# Changing a minibinder against a Bacilli inorganic diphosphatase

The target is an inorganic diphosphatase from Bacilli.

Target sequence: MSRLINVTIDRPIGYKNEQGTVYPINYGHVKNIIAGDGEEQDAYVISNTVNGPIESFEGVLIAIVKRHDDNETKWIISAPGETYTTEELSDKVHFIEQYFDTSIYLVD

Starting binder: QSSSESDEENREELRELLSEIIENSLEFYREHEGDEDAGEDAAENFIFNIAYFLFPDDEEQAERFEERYEEMAENGEFEELFELLKEALQ

The predicted pose of the binder on its target:
């Protein structure tokens, strides 16, 4: 347990995109993990240990969000020992994922 | 935990998605031939996640898995490492 995934936050809680959507969770990327689009792997941070904007987070992969529309994936990173259902995760990412055809796959 | 069929399908799809991401990262490493920093960063991220995927209830086995592949990363054996990680997912 000494090595965790480090997520660099690009859009912290409170970030407002061009469409006016305010991010209720922290969102960023994982260095040197290459997603299907050739860019670094995007990640959401969802954890009971996080209640506000952060610059980085160390945690574990708990789920992958697959967007079927553009064949992209987003990782969901949480603190060790936290568990969620797909419904709970869907609700937490709904703010932006509602605009895409997505499936969520739990790591356990 | 209620359904075993849904869980098995979920794990199979996750296995495929992780394998695709590992393959993409391996291709990236090959295109940046000799960039040990990029290879080491990717290896660190994959080794931990794969260990937890494979051994969610056995911390000791997960640690032994991590130690084995970290040694390969220290030796610069990234191409072999990524292929072995892909095989371990199956």
């Amino acid at each position: 347990m000494s090595r965790l995934i480090n997520v660099t936050i690009d859009r912290p809680i409170g970030y407002k995109n061009e469409q006016g959507t305010v991010y209720p969770i922290n969102y960023g990327h994982v260095k040197n993990i290459i997603a299907g689009d050739g860019e670094e792997q995007d990640a959401y941070v969802i954890s009971n240990t996080v209640n506000g904007p952060i610059e980085s987070f160390e945690g574990v992969l708990i789920a992958i969000v697959k967007r079927h529309d553009d064949n992209e994936t987003k990782w969901i990173i949480s603190a060790p020992g936290e568990t969620y259902t797909t419904e709970e995760l869907s609700d937490k990412v709904h703010f932006i994922e509602q605009y895409f055809d997505t499936s969520i796959y739990l790591v356990d | 935990q209620s359904s075993s069929e849904s869980d098995e399908e979920n794990r199979e799809e996750l296995r495929e998605l992780l394998s695709e991401i590992i393959e993409n990262s391996l291709e990236f490493y090959r295109e940046h031939e000799g960039d040990e920093d990029a290879g080491e960063d990717a290896a660190e991220n994959f080794i931990f996640n794969i260990a937890y995927f494979l051994f969610p209830d056995d911390e000791e086995q997960a640690e032994r898995f991590e130690e084995r592949y970290e040694e390969m990363a220290e030796n610069g054996e990234f191409e072999e490492l990524f292929e072995l990680l892909k095989e371990a997912l199956q």

All structures and changes in binding described here were predicted by computation, not measured.

## Step 1: S2A and F28Y

Following S2A and F28Y, the binder was predicted to bind less tightly than the starting design, the first incumbent. Binder Ser2 had made no steady contact, while Phe28 had rested on target Ile34. The variant could not be placed reliably, so contacts offered no explanation.

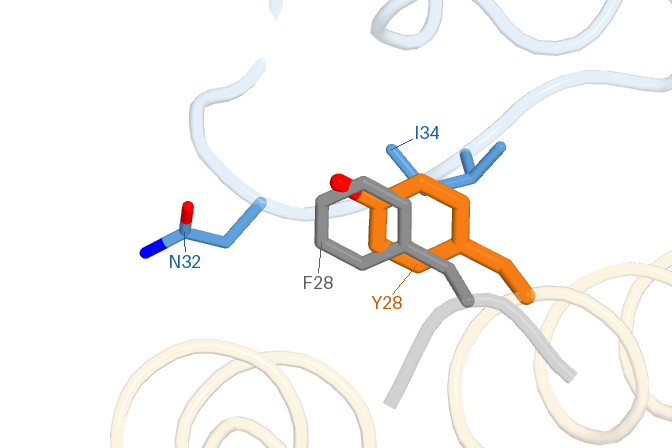
F28Y near target Asn32 and Ile34, with the old side chain gray, the new one orange and target residues blue. Only one of the repeated predictions is pictured each time, with dashes for its possible hydrogen bonds; the discussion ignores those that don't recur across predictions.

## Step 2: N24S and F46A

Carrying N24S and F46A, the binder was expected to attach less firmly. On the binder, Asn24 and Phe46 had covered target Ile34 and Ile33, respectively. No dependable pose emerged, but shrinking both side chains may have uncovered these hydrophobic loop residues.

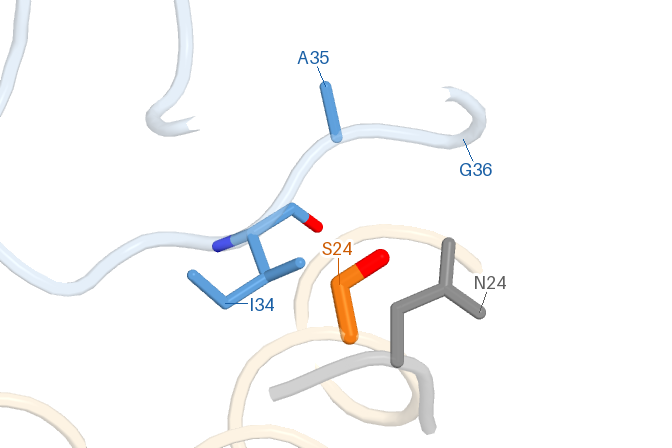
N24S, laid onto the earlier pose, near target Ile34, Ala35 and Gly36.

## Step 3: L17F, F48Y and N49A

The predicted outcome of L17F, F48Y and N49A was a large improvement in engagement. In helix 1, binder Phe17 kept leucine's contacts with target Ile64, Lys66 and Tyr105 and also reached Thr73. In helix 2, Ala49 met target Leu61 and Trp75 where asparagine had met Ile5, while Tyr48 retained only target Arg3.

Better hydrophobic fit plausibly outweighed the loss of salt bridges to target Arg3 and Lys31, though no change was tested alone. All three were carried forward.

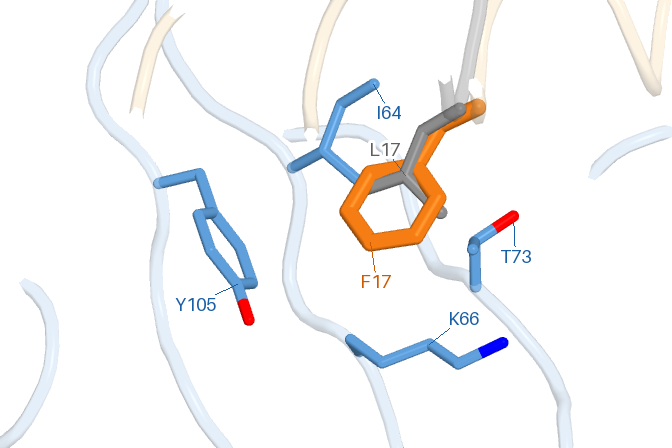
L17F among target Ile64, Lys66, Thr73 and Tyr105.

## Step 4: R11F, Y29R and A38D

With R11F, Y29R and A38D, predicted binding was weaker than the incumbent's. Binder position 11 lost its hydrogen bond to the backbone of target Val107. Binder Tyr29 had bonded to the backbone of target Asn32 and lain against Asn32 and Ile34, whereas arginine only grazed Asn32. Binder Asp38 touched that residue as alanine had.

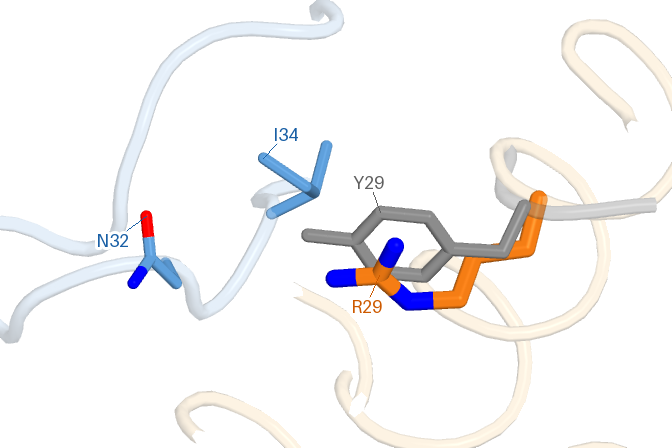
Y29R beside target Asn32 and Ile34.

## Step 5: R11M, Y29F and E59P

Carrying R11M, Y29F and E59P, the binder was modelled as attaching far less firmly. The backbone bonds from binder positions 11 and 29 disappeared again, the latter suggesting a role for tyrosine's hydroxyl. Binder Glu59 had hardly touched the target, but proline may have disturbed helix 3.

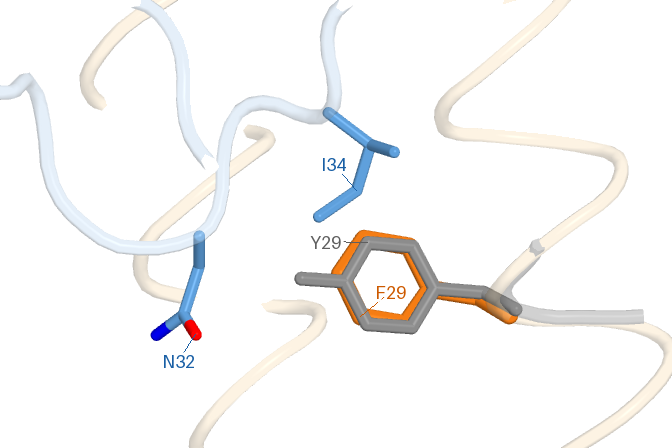
Y29F beside target Asn32 and Ile34.

## Step 6: R11K, I21V and E66Q

The computed outcome of R11K, I21V and E66Q was a large loss. Binder Arg11 had bonded to target Val107, Ile21 had lain along target Ile33 to Ala35, and Glu66 had bonded to target Ser2. The substitutions were conservative, yet the placement became too uncertain to show which mattered.

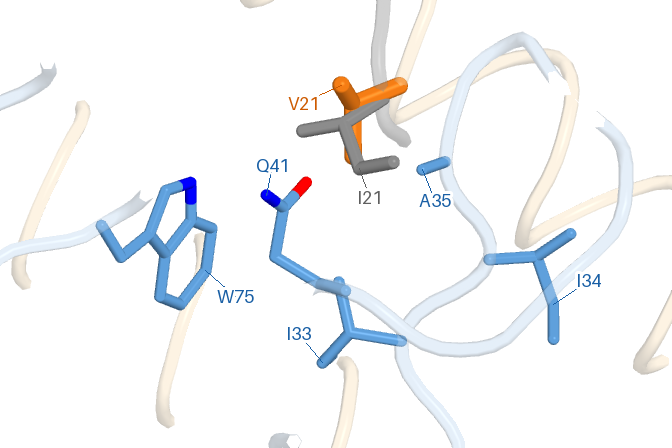
I21V near target Ile33, Ile34, Ala35, Gln41 and Trp75.

## Step 7: L18M, N45F and Y52G

Following L18M, N45F and Y52G, the binder was predicted to bind much less tightly. Binder Phe45 reached target Ile5 and Trp75 but could not replace asparagine's hydrogen bond to the Lys31 backbone. Gly52 surrendered tyrosine's packing on target Val60, Leu61 and Val107, and glycine also tends to destabilize helices. Binder position 18 lost its faint contacts, and the pose shifted.

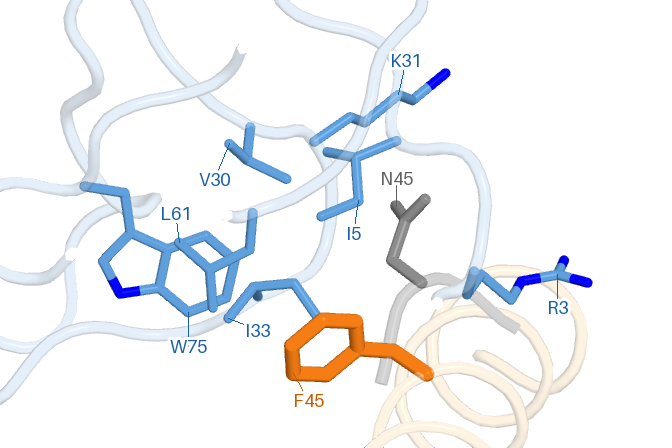
N45F among target residues including Ile5, Lys31, Ile33 and Trp75.

## Step 8: A42W and E66T

With A42W and E66T, expected attachment was far less firm, and no credible pose was found. Binder Ala42 had sat against target Asn32, perhaps leaving too little room for tryptophan. Binder Glu66, which had bonded to target Ser2, changed too, so the cause remained open.

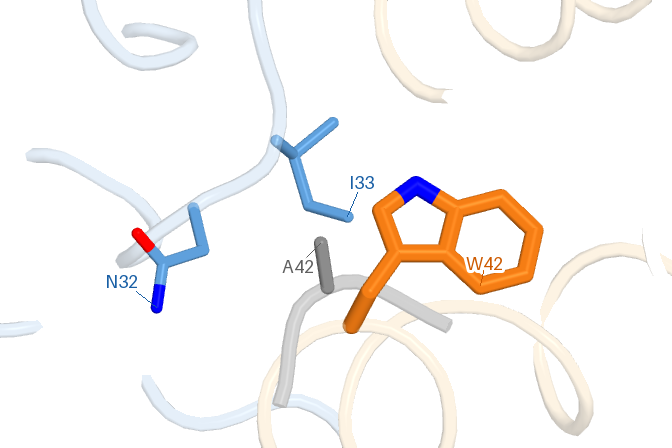
A42W beside target Asn32 and Ile33.

## Step 9: F28L and E66R

F28L and E66R brought a large loss in predicted engagement. Leucine offered less surface than binder Phe28 for covering target Ile34, and arginine reversed the binder's charge near target Ser2 and Arg3. Either could have hurt, but the complex was too poorly defined to tell.

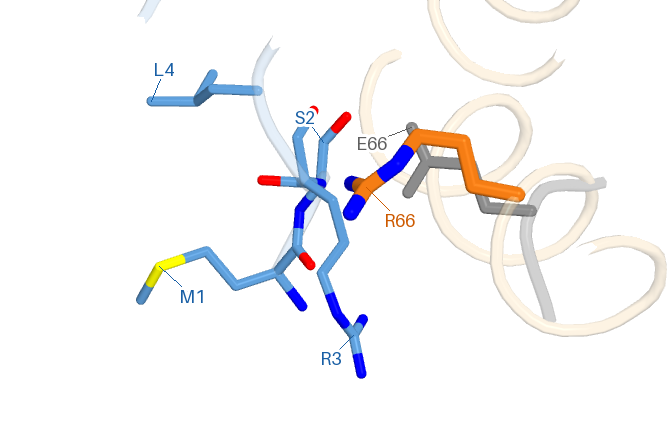
E66R, laid onto the earlier pose, near target Met1, Ser2, Arg3 and Leu4.

## Step 10: D7K and I21N

Following D7K and I21N, the binder was predicted to bind more tightly. Binder Lys7 formed a salt bridge with target Asp108, where aspartate had made no steady contact. Isoleucine at binder position 21 had offered only packing; asparagine still touched target Ile33 and hydrogen-bonded to Gln41, Trp75 and the Ile34 backbone.

This hydrophobic-looking site thus held polar partners that a small amide could satisfy. The pair entered the incumbent together, despite the loss of binder Arg11's bond to target Val107.

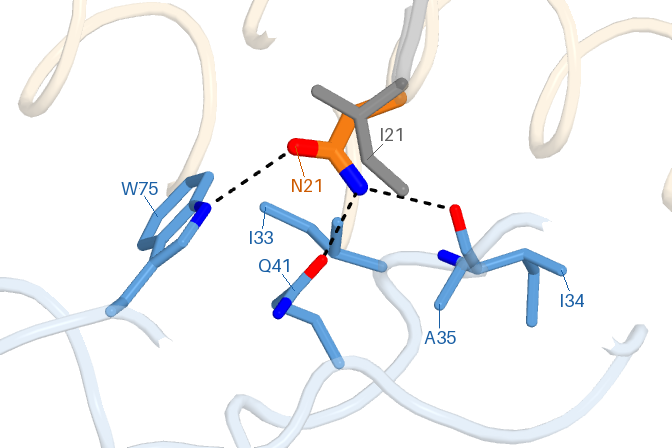
I21N among target Ile33, Ile34, Ala35, Gln41 and Trp75.

## Step 11: S2A and F28Y

Carrying S2A and F28Y, the incumbent was expected to attach with about equal firmness, and the pair was not kept. Binder Ala2 made no steady contact, and Tyr28 rested on target Ile34 as phenylalanine had. The same pair had fared worse in step 1, so its effect apparently depended on the surrounding design.

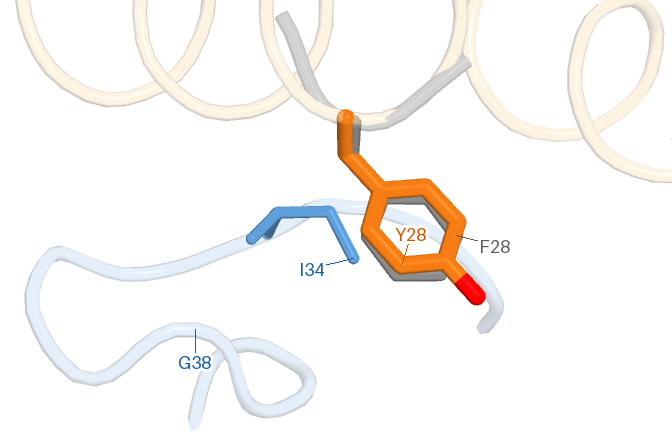
F28Y near target Ile34 and Gly38.

## Step 12: L14A and Y52H

The modelled outcome of L14A and Y52H was a loss. Binder Leu14 had packed against target Ile64, Tyr105 and Val107, a patch that alanine scarcely reached. Binder His52 kept target Val60 and bonded to the Leu61 backbone, but gave up packing on Leu61 and Val107. New hydrogen bonds apparently did not repay the lost hydrophobic cover.

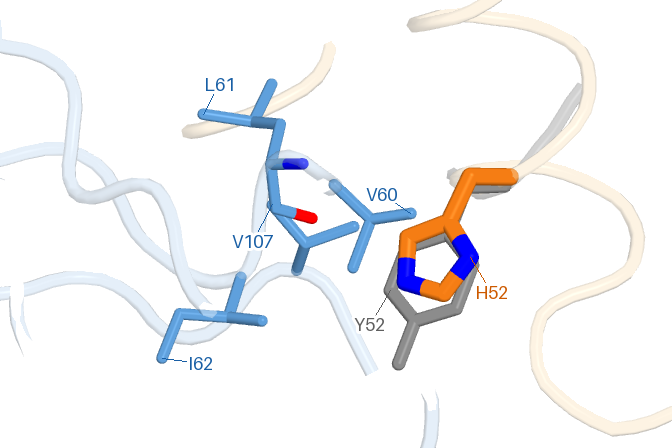
Y52H beside target Val60, Leu61, Ile62 and Val107.

## Step 13: Y52Q and P56M

After Y52Q and P56M, predicted binding was far weaker. Binder Gln52 made the same trade as histidine. In the binder's loop, Met56 added target Val107 to proline's contact with Asp108, but may have made the loop more flexible. Binder Tyr29 also lost its bond to target Asn32.

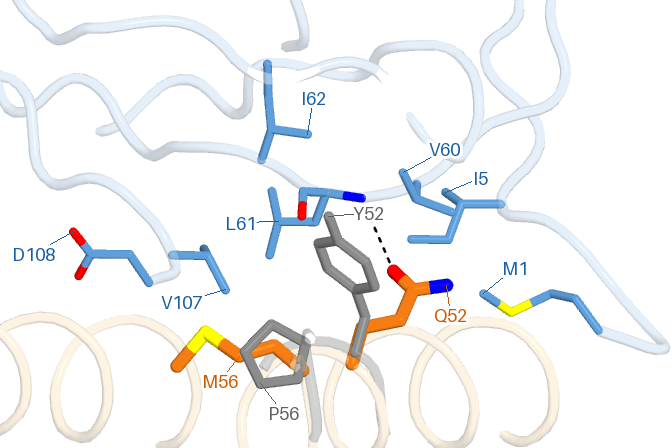
Y52Q and P56M near target residues including Val60, Leu61, Val107 and Asp108.

## Step 14: N10Q, N21E and E23D

Carrying N10Q, N21E and E23D, the binder was computed to attach far less firmly, with no trustworthy pose. Binder Asn10 had bonded to the backbone of target Leu106, while Glu23 had lacked steady contacts. Glutamate at position 21 could not donate asparagine's hydrogen bond to the target backbone and might have buried a charge.

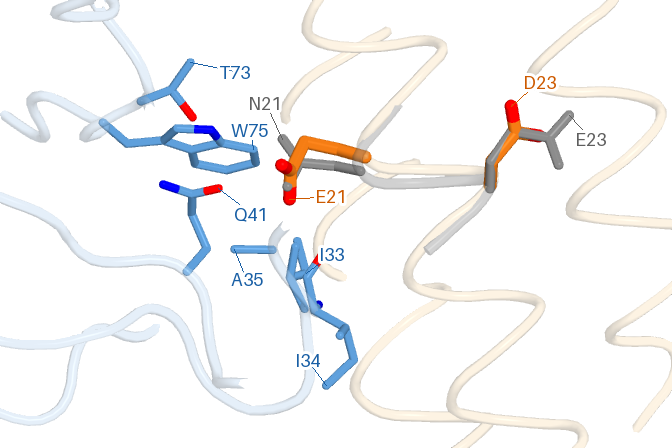
N21E and E23D, laid onto the earlier pose, near target residues including Ile34, Gln41 and Trp75.

## Step 15: N10Q, A42L and Y48D

The predicted outcome of N10Q, A42L and Y48D was a large loss. Binder Gln10 stayed on target Tyr105 but lost the Leu106 bond. Binder Asp48 still touched target Arg3 and exchanged packing on Leu4 for a backbone bond. Binder Leu42 added target Ile33, but its bulk may have displaced Tyr29, whose bond to target Asn32 vanished.

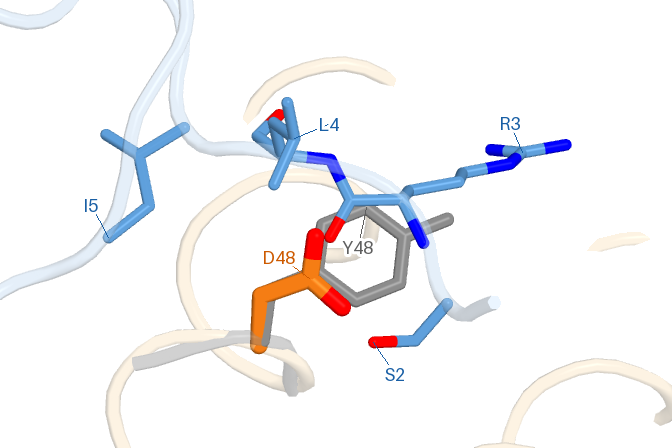
Y48D beside target Ser2, Arg3, Leu4 and Ile5.

## Step 16: N45Y and E66K

Following N45Y and E66K, the binder was expected to bind much less tightly and could not be positioned with confidence. Binder Glu66 had only brushed target Arg3, whereas Asn45 had bonded to the backbones of target Asn6 and Lys31. As in step 7, an aromatic ring probably suited this polar site poorly.

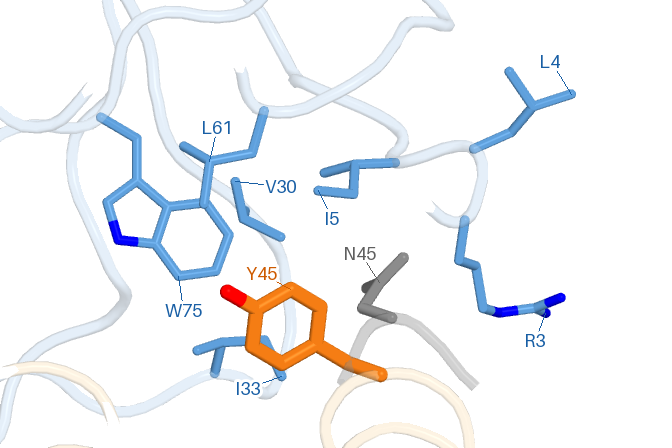
N45Y among target residues including Ile5, Val30, Ile33 and Trp75.

## Step 17: N45Q and D57H

With N45Q and D57H, the binder was predicted to attach more firmly. Binder Gln45 preserved the amide's bonds to target Asn6 and Lys31 and its packing on Ile5, though it left Val30 and Ile33. Binder His57 touched and hydrogen-bonded to target Asp108, where aspartate had made no steady contact. Removing a like charge there may have helped, though the changes were not separated. Both were carried forward.

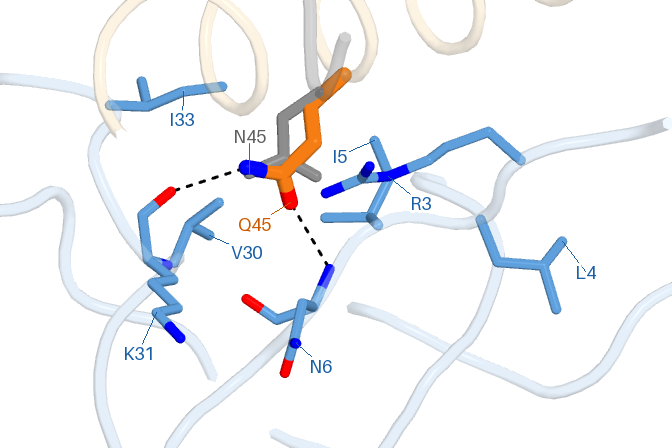
N45Q among target residues including Ile5, Asn6, Val30 and Lys31.

## Step 18: L18I and Y48M

The computed outcome of L18I and Y48M was essentially no change, and the incumbent stood. Binder Ile18 lost leucine's contact with target Trp75, while Met48 spread beyond target Arg3 onto Met1, Leu4 and Val60. The effects may have cancelled, or both may have been small.

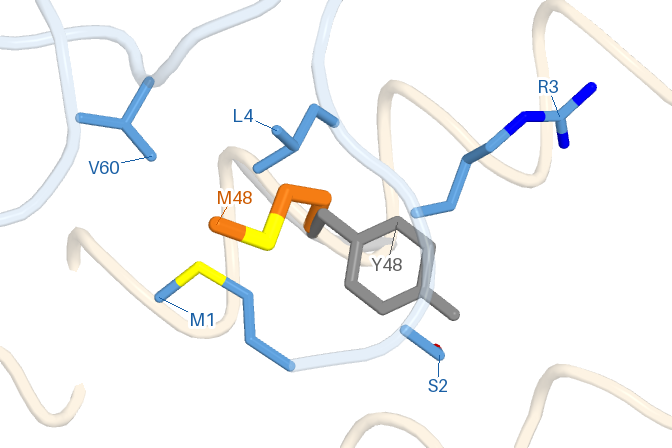
Y48M beside target Met1, Ser2, Arg3, Leu4 and Val60.

## What this target wants from a binder

The best design came from step 17 and combined D7K, L17F, I21N, N45Q, F48Y, N49A and D57H. It was predicted to bind far better than the start, through a confidently modelled interface.

Final binder: QSSSESKEENREELREFLSENIENSLEFYREHEGDEDAGEDAAEQFIYAIAYFLFPHDEEQAERFEERYEEMAENGEFEELFELLKEALQ

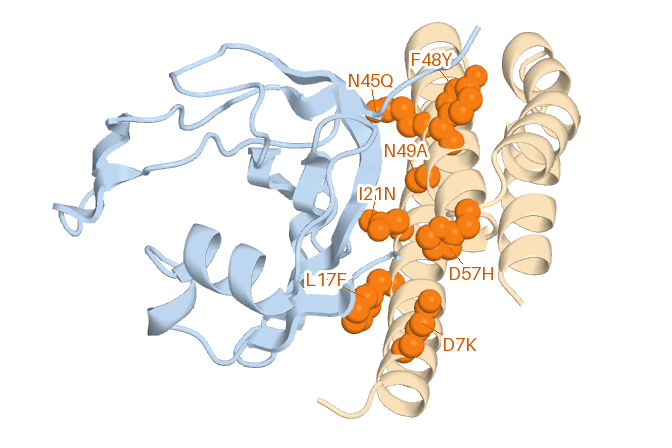
The final complex, with the target pale blue, the binder pale orange and side chains that differ from the start as orange spheres.

The predictions favored substantial hydrophobic side chains over the target's exposed nonpolar patches: binder Leu14 and Phe17 around target Ile64 and Tyr105, Tyr52 on Val60 and Val107, Phe46 on Ile33, and an aromatic ring at position 28 on Ile34. Between these patches they favored polar groups able to bond to the target's backbone: asparagine at binder position 21, an amide at 45 and tyrosine at 29. Near target Asp108, lysine at 7 and histidine at 57 did better than aspartates.

The predictions argued against rings at binder position 45, bulk at 42, acids at 21 or 48, and smaller or more polar residues at 52. Variants replacing binder Asn10, Arg11 or Glu66 also fared worse. Because every step combined changes, these preferences are inferences rather than isolated effects.